The target is the flagellar protein FliT from Piscirickettsiaceae, or possibly one domain of it. Its site is a mostly helical surface near the N-terminus, where leucines lie among polar and charged side chains. The binder is a nanobody (VHH) of 113 residues.

Target sequence: MTPAFLNCLHESQLLLDLAQKGDWDAFIERHSAWSHQVDNVIQSSSKDEPEGTSIRQLLNDVDEIRSLIRHRMTELESQVSSGRQQKQAVKQYLK

Starting design: DVQLVESGGGLVQPGGSLRLSCAASESTSSSKVLAWYRQGPGEQRELVAVILRNGGTAYADSVKGRFTISRDNAKNMVYLLMSNLRPEDTAVYYCNRGTLGPWGQGTQVTVSS

Structure prediction before any mutation:
Amino acid sequence: MTPAFLNCLHESQLLLDLAQKGDWDAFIERHSAWSHQVDNVIQSSSKDEPEGTSIRQLLNDVDEIRSLIRHRMTELESQVSSGRQQKQAVKQYLK
Amino acid sequence: DVQLVESGGGLVQPGGSLRLSCAASESTSSSKVLAWYRQGPGEQRELVAVILRNGGTAYADSVKGRFTISRDNAKNMVYLLMSNLRPEDTAVYYCNRGTLGPWGQGTQVTVSS
């Protein structure tokens, strides 16, 4: 595995660990740099793959990270909706 | 916050073997992804082996087939078994949880005939 590819795979695994811990502040801080690394590696290595499992693992990690981001956004949207509903209920009783 | 202490380095002849150890100061799942790096004289630190979250492993081409990374979660230990050592493996070896964590002192491996 090339150094650039190995580093990219390692960083994607760190992002998954951060998401599992719920440390979203650290996740967000690292995500932008990781995304650029993935783009660079994919552009550079498309022709000659040393092992199919290495590319497959990186792509699986990209898909999993993407899915975790979507799930997190849905959670945050639900929290905002619940806050709106609670505010409406309190308004009815106070006015 | 997690201190990582490397040990097990030494002087060894070409073709020899060593096992490096990395002890973590706390037992946490936050250490699921661990890696070994090395830095040769006048060189930049390079990643040589990593444990993935699923327990799988990945290696740099320069060490593949000769180095084995492993973990003992009960003891909070990570190991690097190095075999068929070559003079170009001479370096200070470090373990780390990521690129942002503080680096330990490392453990010197010297391969010399």

Numbering is sequential along each chain, with no antibody scheme applied. All structures and outcomes are computed rather than measured, so real binding may differ. Each trial is compared with the working design, the best one up to that point.

## Trial 1

With S30→W + R53→F + Y59→W, the predicted complex seems more loosely bound. In CDR2, R53 lies against target Q13 and L16 and hydrogen-bonds to Q13 and Q20, whereas S30 and Y59 only graze the target. The variant cannot be placed reliably. Phenylalanine cannot make the side-chain bond to Q20, which may contribute, but either tryptophan could also matter. The edits are dropped.

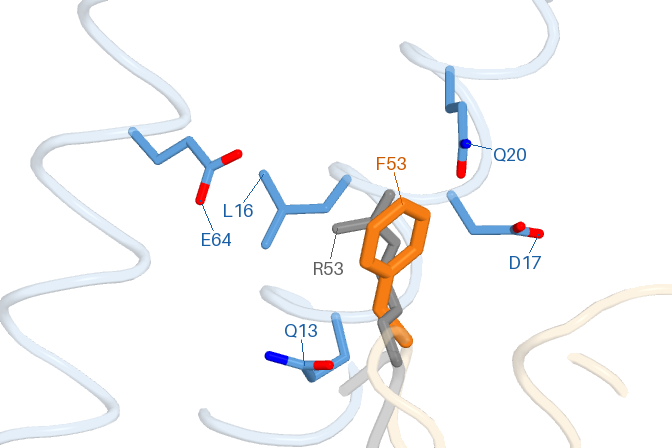
R53→F near target Q13, L16, D17, Q20 and E64, with the old side chain gray, the new one orange and target residues blue. Here and below, any dashes link polar atoms that lie close in one sampled model; the description keeps to bonds found in a majority of the models.

## Trial 2

L100→E is predicted to stabilize binding. In CDR3, leucine rests against target R30. Glutamate keeps that contact and adds a salt bridge, so the gain from this lone edit probably comes from charge pairing. E100 joins the working design.

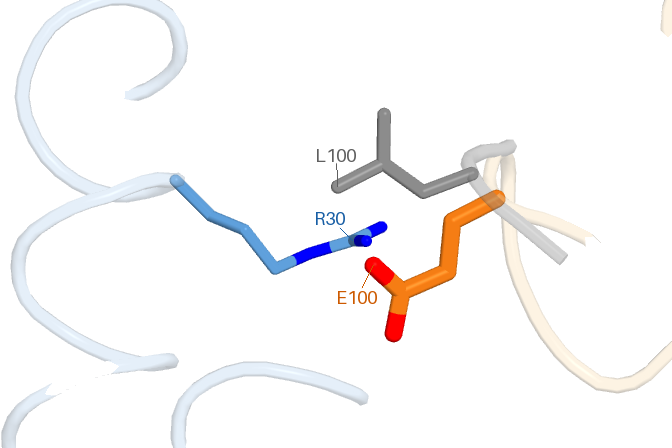
L100→E beside target R30.

## Trial 3

What V33→Y + N54→I + Y59→I + T99→I does to predicted binding is weaken it greatly. Beforehand, V33 in CDR1 contacts target Q13 and L14, N54 skims Q57, Y59 shares a backbone hydrogen bond with M1, and T99 hydrogen-bonds to R30. No dependable arrangement emerges for the variant. Crowding by tyrosine and loss of the threonine hydroxyl are both plausible causes. The edits are discarded.

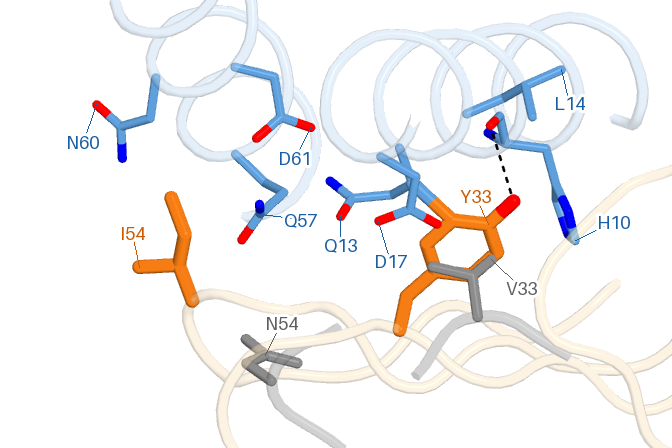
V33→Y and N54→I with target H10, Q13, L14, D17, Q57, N60 and D61.

## Trial 4

The model indicates severely impaired binding for S31→I + G98→D. S31 in CDR1 has no persistent partner, and G98 in CDR3 only brushes target H10 and L14. The variant's position is uncertain, and these sparse contacts do not explain the loss. The working design is unchanged.

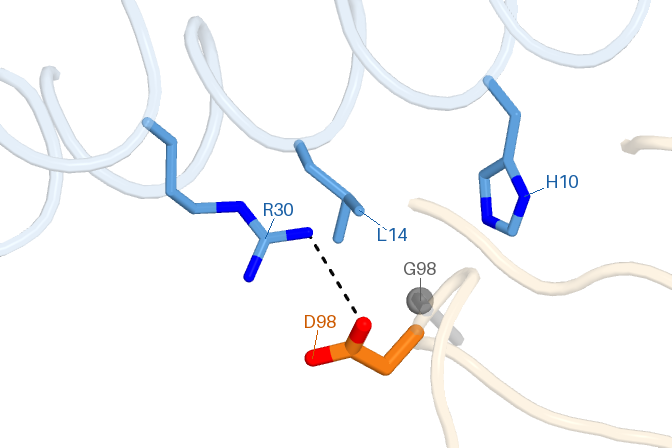
G98→D near target H10, L14 and R30.

## Trial 5

With N54→M + R97→S + G98→A, the modelled complex seems far more loosely bound. N54 lies at the edge of target Q57, while R97 and G98 make marginal contact with H10 and L14. The variant finds no reliable placement. An effect on the shape of CDR3 is conceivable, but the contacts offer no clear cause. None of the edits is kept.

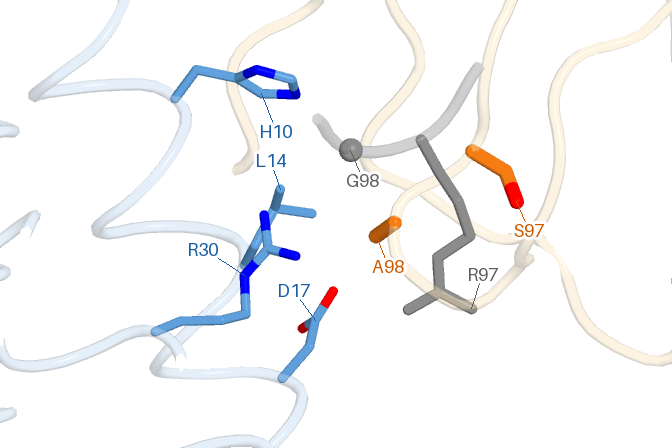
G98→A and R97→S, laid onto the earlier design's pose, with target H10, L14, D17 and R30.

## Trial 6

The prediction for K32→R + A58→F is more stable binding. K32 has no lasting contact, but arginine lies along target Q13, L16 and D17, hydrogen-bonds to Q20 and forms a salt bridge with E64. In CDR2, A58 reaches only target M1, while the phenylalanine ring also covers L9, T53, S54 and Q57.

Elsewhere, binder V33 gains contact with target H10 as Y37 loses it, binder L52 trades target L9 for Q57, and binder R53 loses its backbone bond to Q13. Both edits plausibly help by engaging more surface, and both are carried forward.

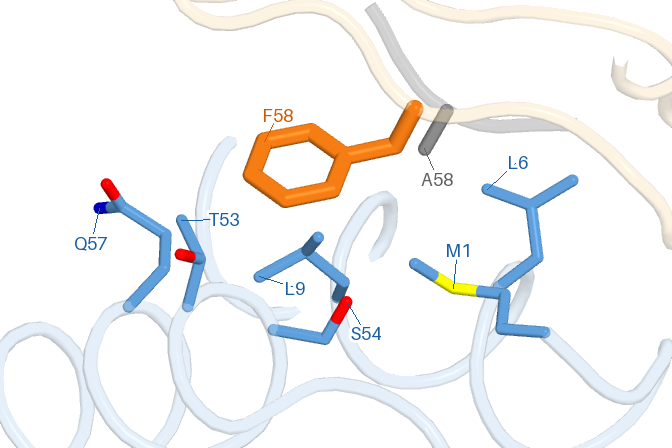
A58→F among target M1, L6, L9, T53, S54 and Q57.

## Trial 7

S30→G + S31→I + E100→Q is expected to weaken binding sharply. Position 30 loses its faint contact with target D17, and position 31 stays unengaged. Neutral Q100 gives up the salt bridge and only grazes target R30, while binder V33 loses touch with L14. The missing charge pair may matter, but it is not tested alone. The edits are set aside.

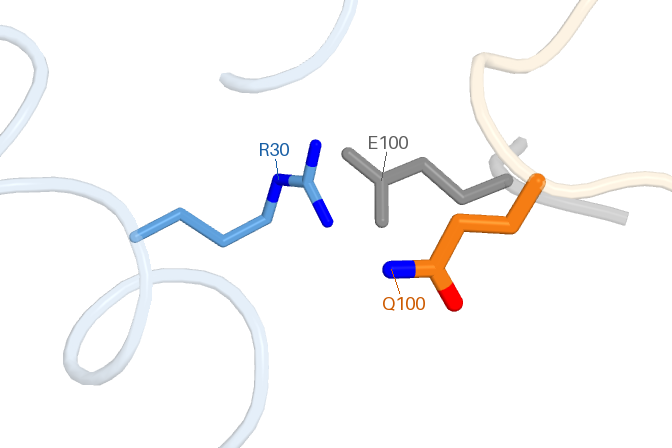
E100→Q beside target R30.

## Trial 8

The model shows improved binding for S30→G + S31→I + V33→G + G98→D. G30 and I31 merely skim target D17. Removing the valine side chain gives up close contact with target H10, Q13 and L14, but D98 now rests on L14 and forms a salt bridge with R30. Binder A35 and Y37 gain contact with H10, and the R97 backbone hydrogen-bonds to it. Binder V50 loses target L6, and Y59 loses its backbone bond to M1.

S31→I + G98→D fared badly in trial 4, so context matters. Glycine at 33 may make room for the aspartate and let the helix settle closer, although positions 30, 32 and 58 also differ between those variants. All four edits enter the working design.

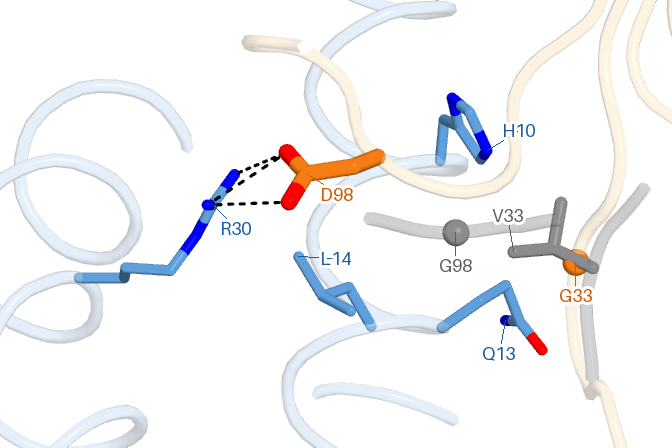
V33→G and G98→D with target H10, Q13, L14 and R30.

## Trial 9

With G30→Y + E100→D, the predicted complex seems about as tightly bound. Tyrosine, like glycine, only brushes target D17, and the shorter aspartate preserves the salt bridge to target R30. The similar contacts fit the similar result. The working design retains G30 and E100.

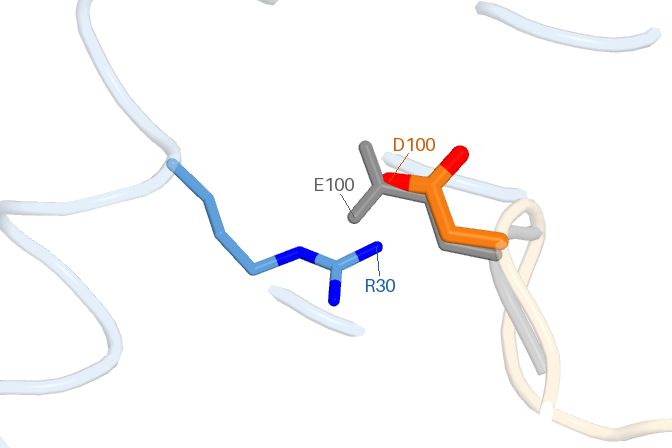
E100→D beside target R30.

## Trial 10

N54→D + G56→K + E100→Q is computed to stabilize binding. Position 54 loses its slight contact with target Q57, and the long lysine at 56 hydrogen-bonds to that glutamine, which glycine did not engage. Q100 rests against target R30 without a salt bridge, and the binder's G33 backbone gains a hydrogen bond to H10.

E100→Q was also part of the loss in trial 7. It may be tolerable here because D98 now supplies a negative charge for R30. All three edits are adopted.

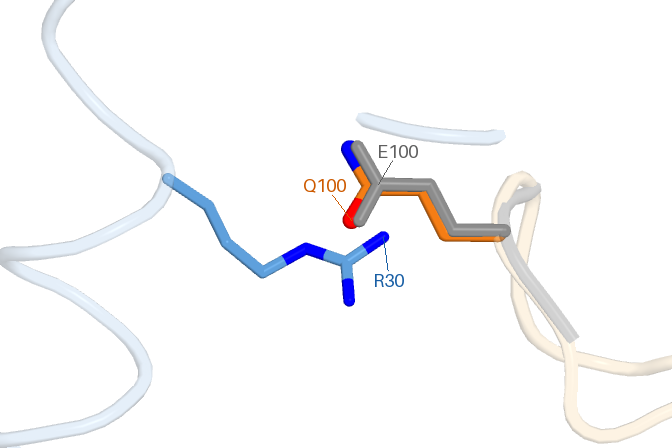
E100→Q next to target R30.

## Trial 11

What F58→R does to modelled binding is weaken it greatly. Phenylalanine spans target M1, L9, S54 and Q57, whereas arginine retains only M1. The bond from binder K56 to Q57 also disappears. This single edit suggests that the partly hydrophobic patch suits an aromatic ring much better than a flexible, charged chain. F58 stays.

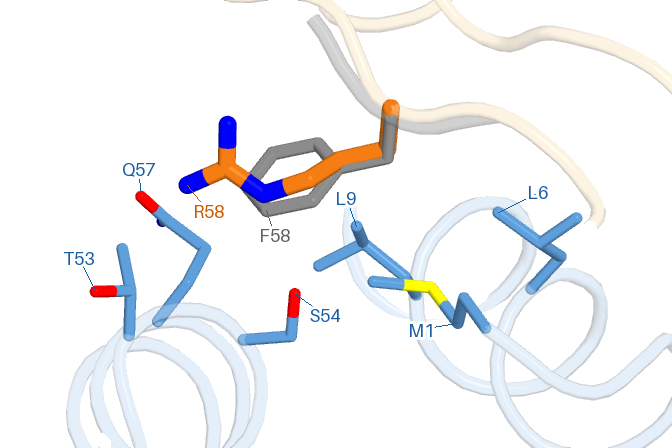
F58→R among target M1, L6, L9, T53, S54 and Q57.

## Trial 12

Model output for L34→Y + A35→Y + R53→L + T99→N points to heavily impaired binding. In the working design, A35 sits against target H10, while L34 grazes H10 and R53 grazes Q20. T99 contacts target N7, H10 and E11 and hydrogen-bonds to E11 and R30. The variant has no trustworthy placement. Tyrosines may crowd H10, and asparagine may not reproduce the threonine's bonds. The edits are dropped.

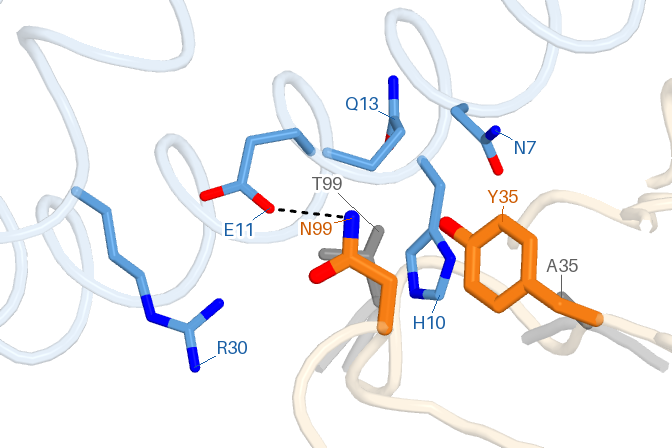
T99→N and A35→Y with target N7, H10, E11, Q13 and R30.

## Trial 13

With L52→A + K56→V + D98→R, the predicted complex seems much more loosely bound. Alanine withdraws from target Q57 and only skims Q13, and valine loses the hydrogen bond to Q57. R98 escapes the aspartate's unfavorable proximity to target E11, but gives up the R30 salt bridge and close contact with L14.

Binder R32 also loses a salt bridge to target D17, G33 and L47 lose their H10 contacts while V50 gains one, and binder D61 comes near the similarly charged target E51. The damage is too widespread to assign to one edit, and none is kept.

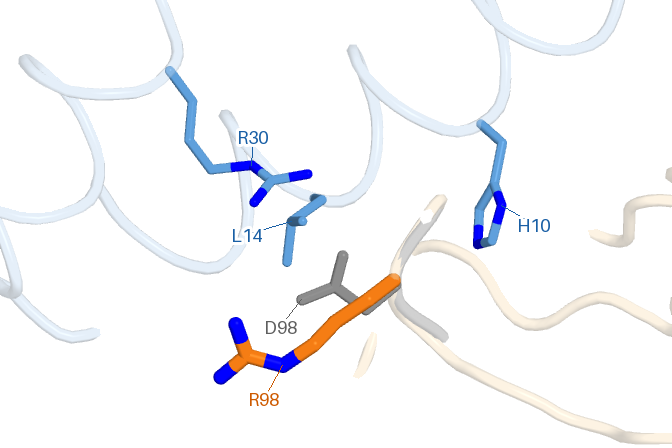
D98→R near target H10, L14 and R30.

## Trial 14

G30→A + R32→H + L52→Y is predicted to be stabilizing. Position 30 goes from grazing target D17 to a backbone hydrogen bond with Q20. Histidine gives up the arginine's salt bridges to D17 and E64 and its bond to Q20, but lies against Q13, L16, D17 and Q20 and hydrogen-bonds to D17. Tyrosine keeps the leucine's contacts with target Q13 and Q57, extends to target L9 and D61, and hydrogen-bonds to D61 and the L9 backbone.

Binder R53 regains its bond to Q20. Contacts with H10 shift from binder G33 and L47 to V50, and F58 loses target S54. A ring tipped with a hydroxyl seems well suited to the mixed surface around position 52, though its share of the gain is unknown. The three edits are carried forward.

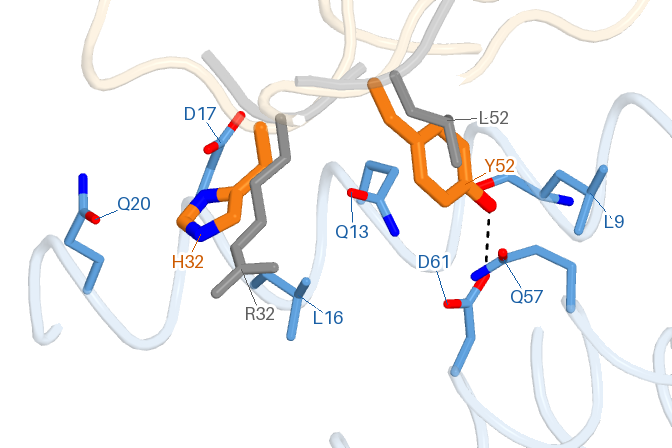
R32→H and L52→Y with target L9, Q13, L16, D17, Q20, Q57 and D61.

## Trial 15

L34→H + R53→I + D98→W greatly weakens computed binding. L34 has only marginal contact with target H10, but R53 hydrogen-bonds to Q20, and D98 touches L14 and pairs with R30. The variant cannot be positioned with confidence. Isoleucine cannot make that side-chain bond, and tryptophan is bulky and uncharged, so either could contribute. The edits are discarded.

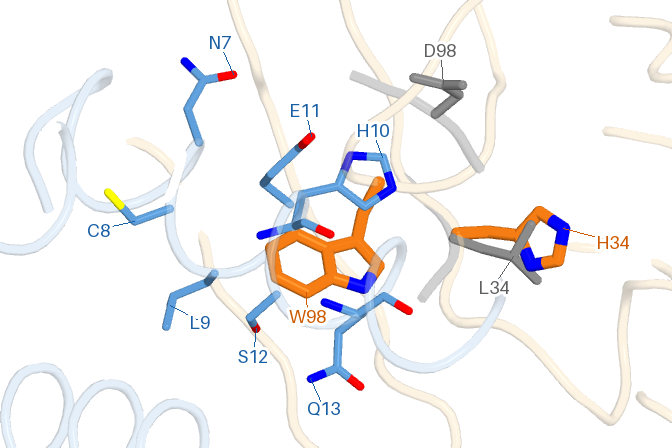
D98→W and L34→H, laid onto the earlier design's pose, with target N7, C8, L9, H10, E11, S12 and Q13.

## Trial 16

The model reports strongly impaired binding for G33→A + Y52→L + D98→G. Alanine makes firmer contact with target Q13 than glycine does. Leucine keeps Q13 and Q57 but loses target L9 and D61, along with the hydrogen bonds to them. G98 only brushes H10 and L14, with no salt bridge to R30, and binder A30 loses its bond to Q20. The result is consistent with roles for Y52 and D98 without separating them. The working design is unchanged.

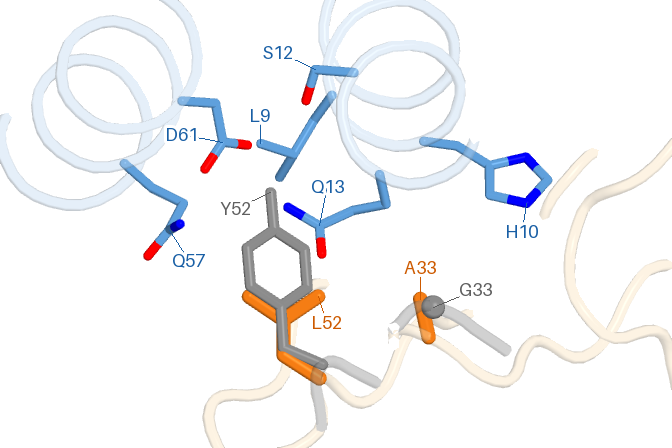
Y52→L and G33→A with target L9, H10, S12, Q13, Q57 and D61.

## Trial 17

With F58→I + Y59→R + D98→Q, the modelled complex seems far more loosely bound. Beforehand, F58 covers target M1, L9 and Q57, Y59 bonds to M1 backbone to backbone, and D98 pairs with R30. The variant's placement is unresolved. Losing the ring at 58 and the charge at 98 are both plausible causes. The edits are not kept.

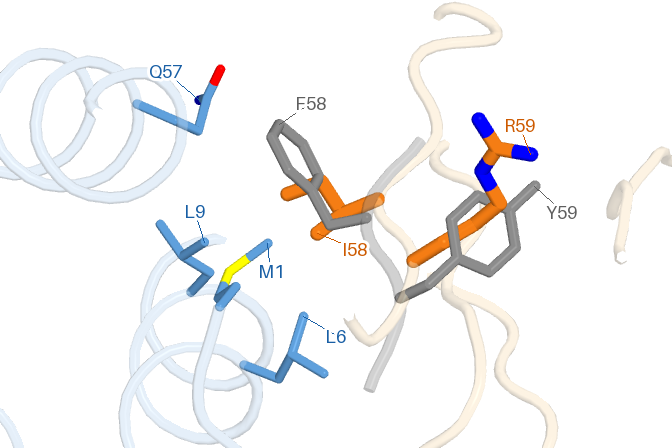
F58→I and Y59→R with target M1, L6, L9 and Q57.

## Final design

The best design overall comes from trial 14. It is predicted to bind far better than the start, with a confidently modelled interface. It carries S30→A + S31→I + K32→H + V33→G + L52→Y + N54→D + G56→K + A58→F + G98→D + L100→Q.

Final sequence: DVQLVESGGGLVQPGGSLRLSCAASESTSAIHGLAWYRQGPGEQRELVAVIYRDGKTFYADSVKGRFTISRDNAKNMVYLLMSNLRPEDTAVYYCNRDTQGPWGQGTQVTVSS

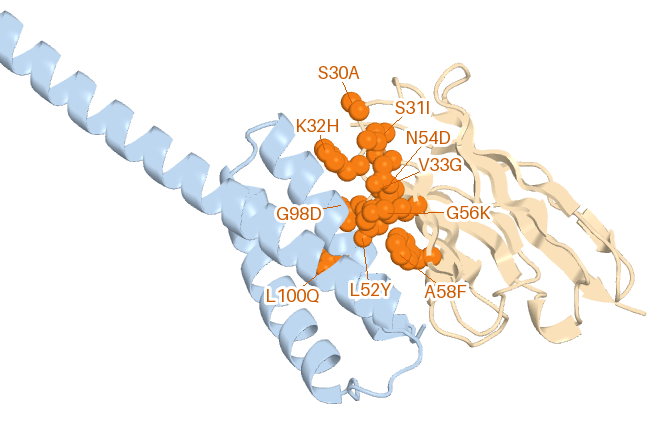
The whole final complex, with the target pale blue, the binder pale orange and side chains that differ from the start as orange spheres.

## What the predictions favor

In CDR2, the predictions favor aromatic rings against target L9 and Q57: phenylalanine at binder position 58, and tyrosine at 52, whose hydroxyl suits target D61. Long polar side chains at 53 and 56 reach target Q20 and Q57. In CDR1, position 32 suits a hydrogen-bonding side chain, histidine or arginine, lying along target Q13, L16 and D17. Small residues at 33 and 35 appear to leave room for target H10, which framework Y37 hydrogen-bonds. Framework L47 and CDR2 V50 cover target L6, and binder Y59 and D61 hold target M1.

In CDR3, the predictions favor an acid facing target R30. Glutamate at 100 serves, as does aspartate at 98 in designs with G33, after which 100 can be neutral glutamine. T99 adds hydrogen bonds to target E11 and R30, and R97 pairs with target D17.

The clearest thing to avoid is arginine at 58, the only loss traced to a single edit. Combined edits also argue, less directly, against bulky rings at 33 to 35, hydrophobic replacements for R53, replacing Y59 or T99, shrinking position 52, and removing the acid at 98 once it pairs with target R30.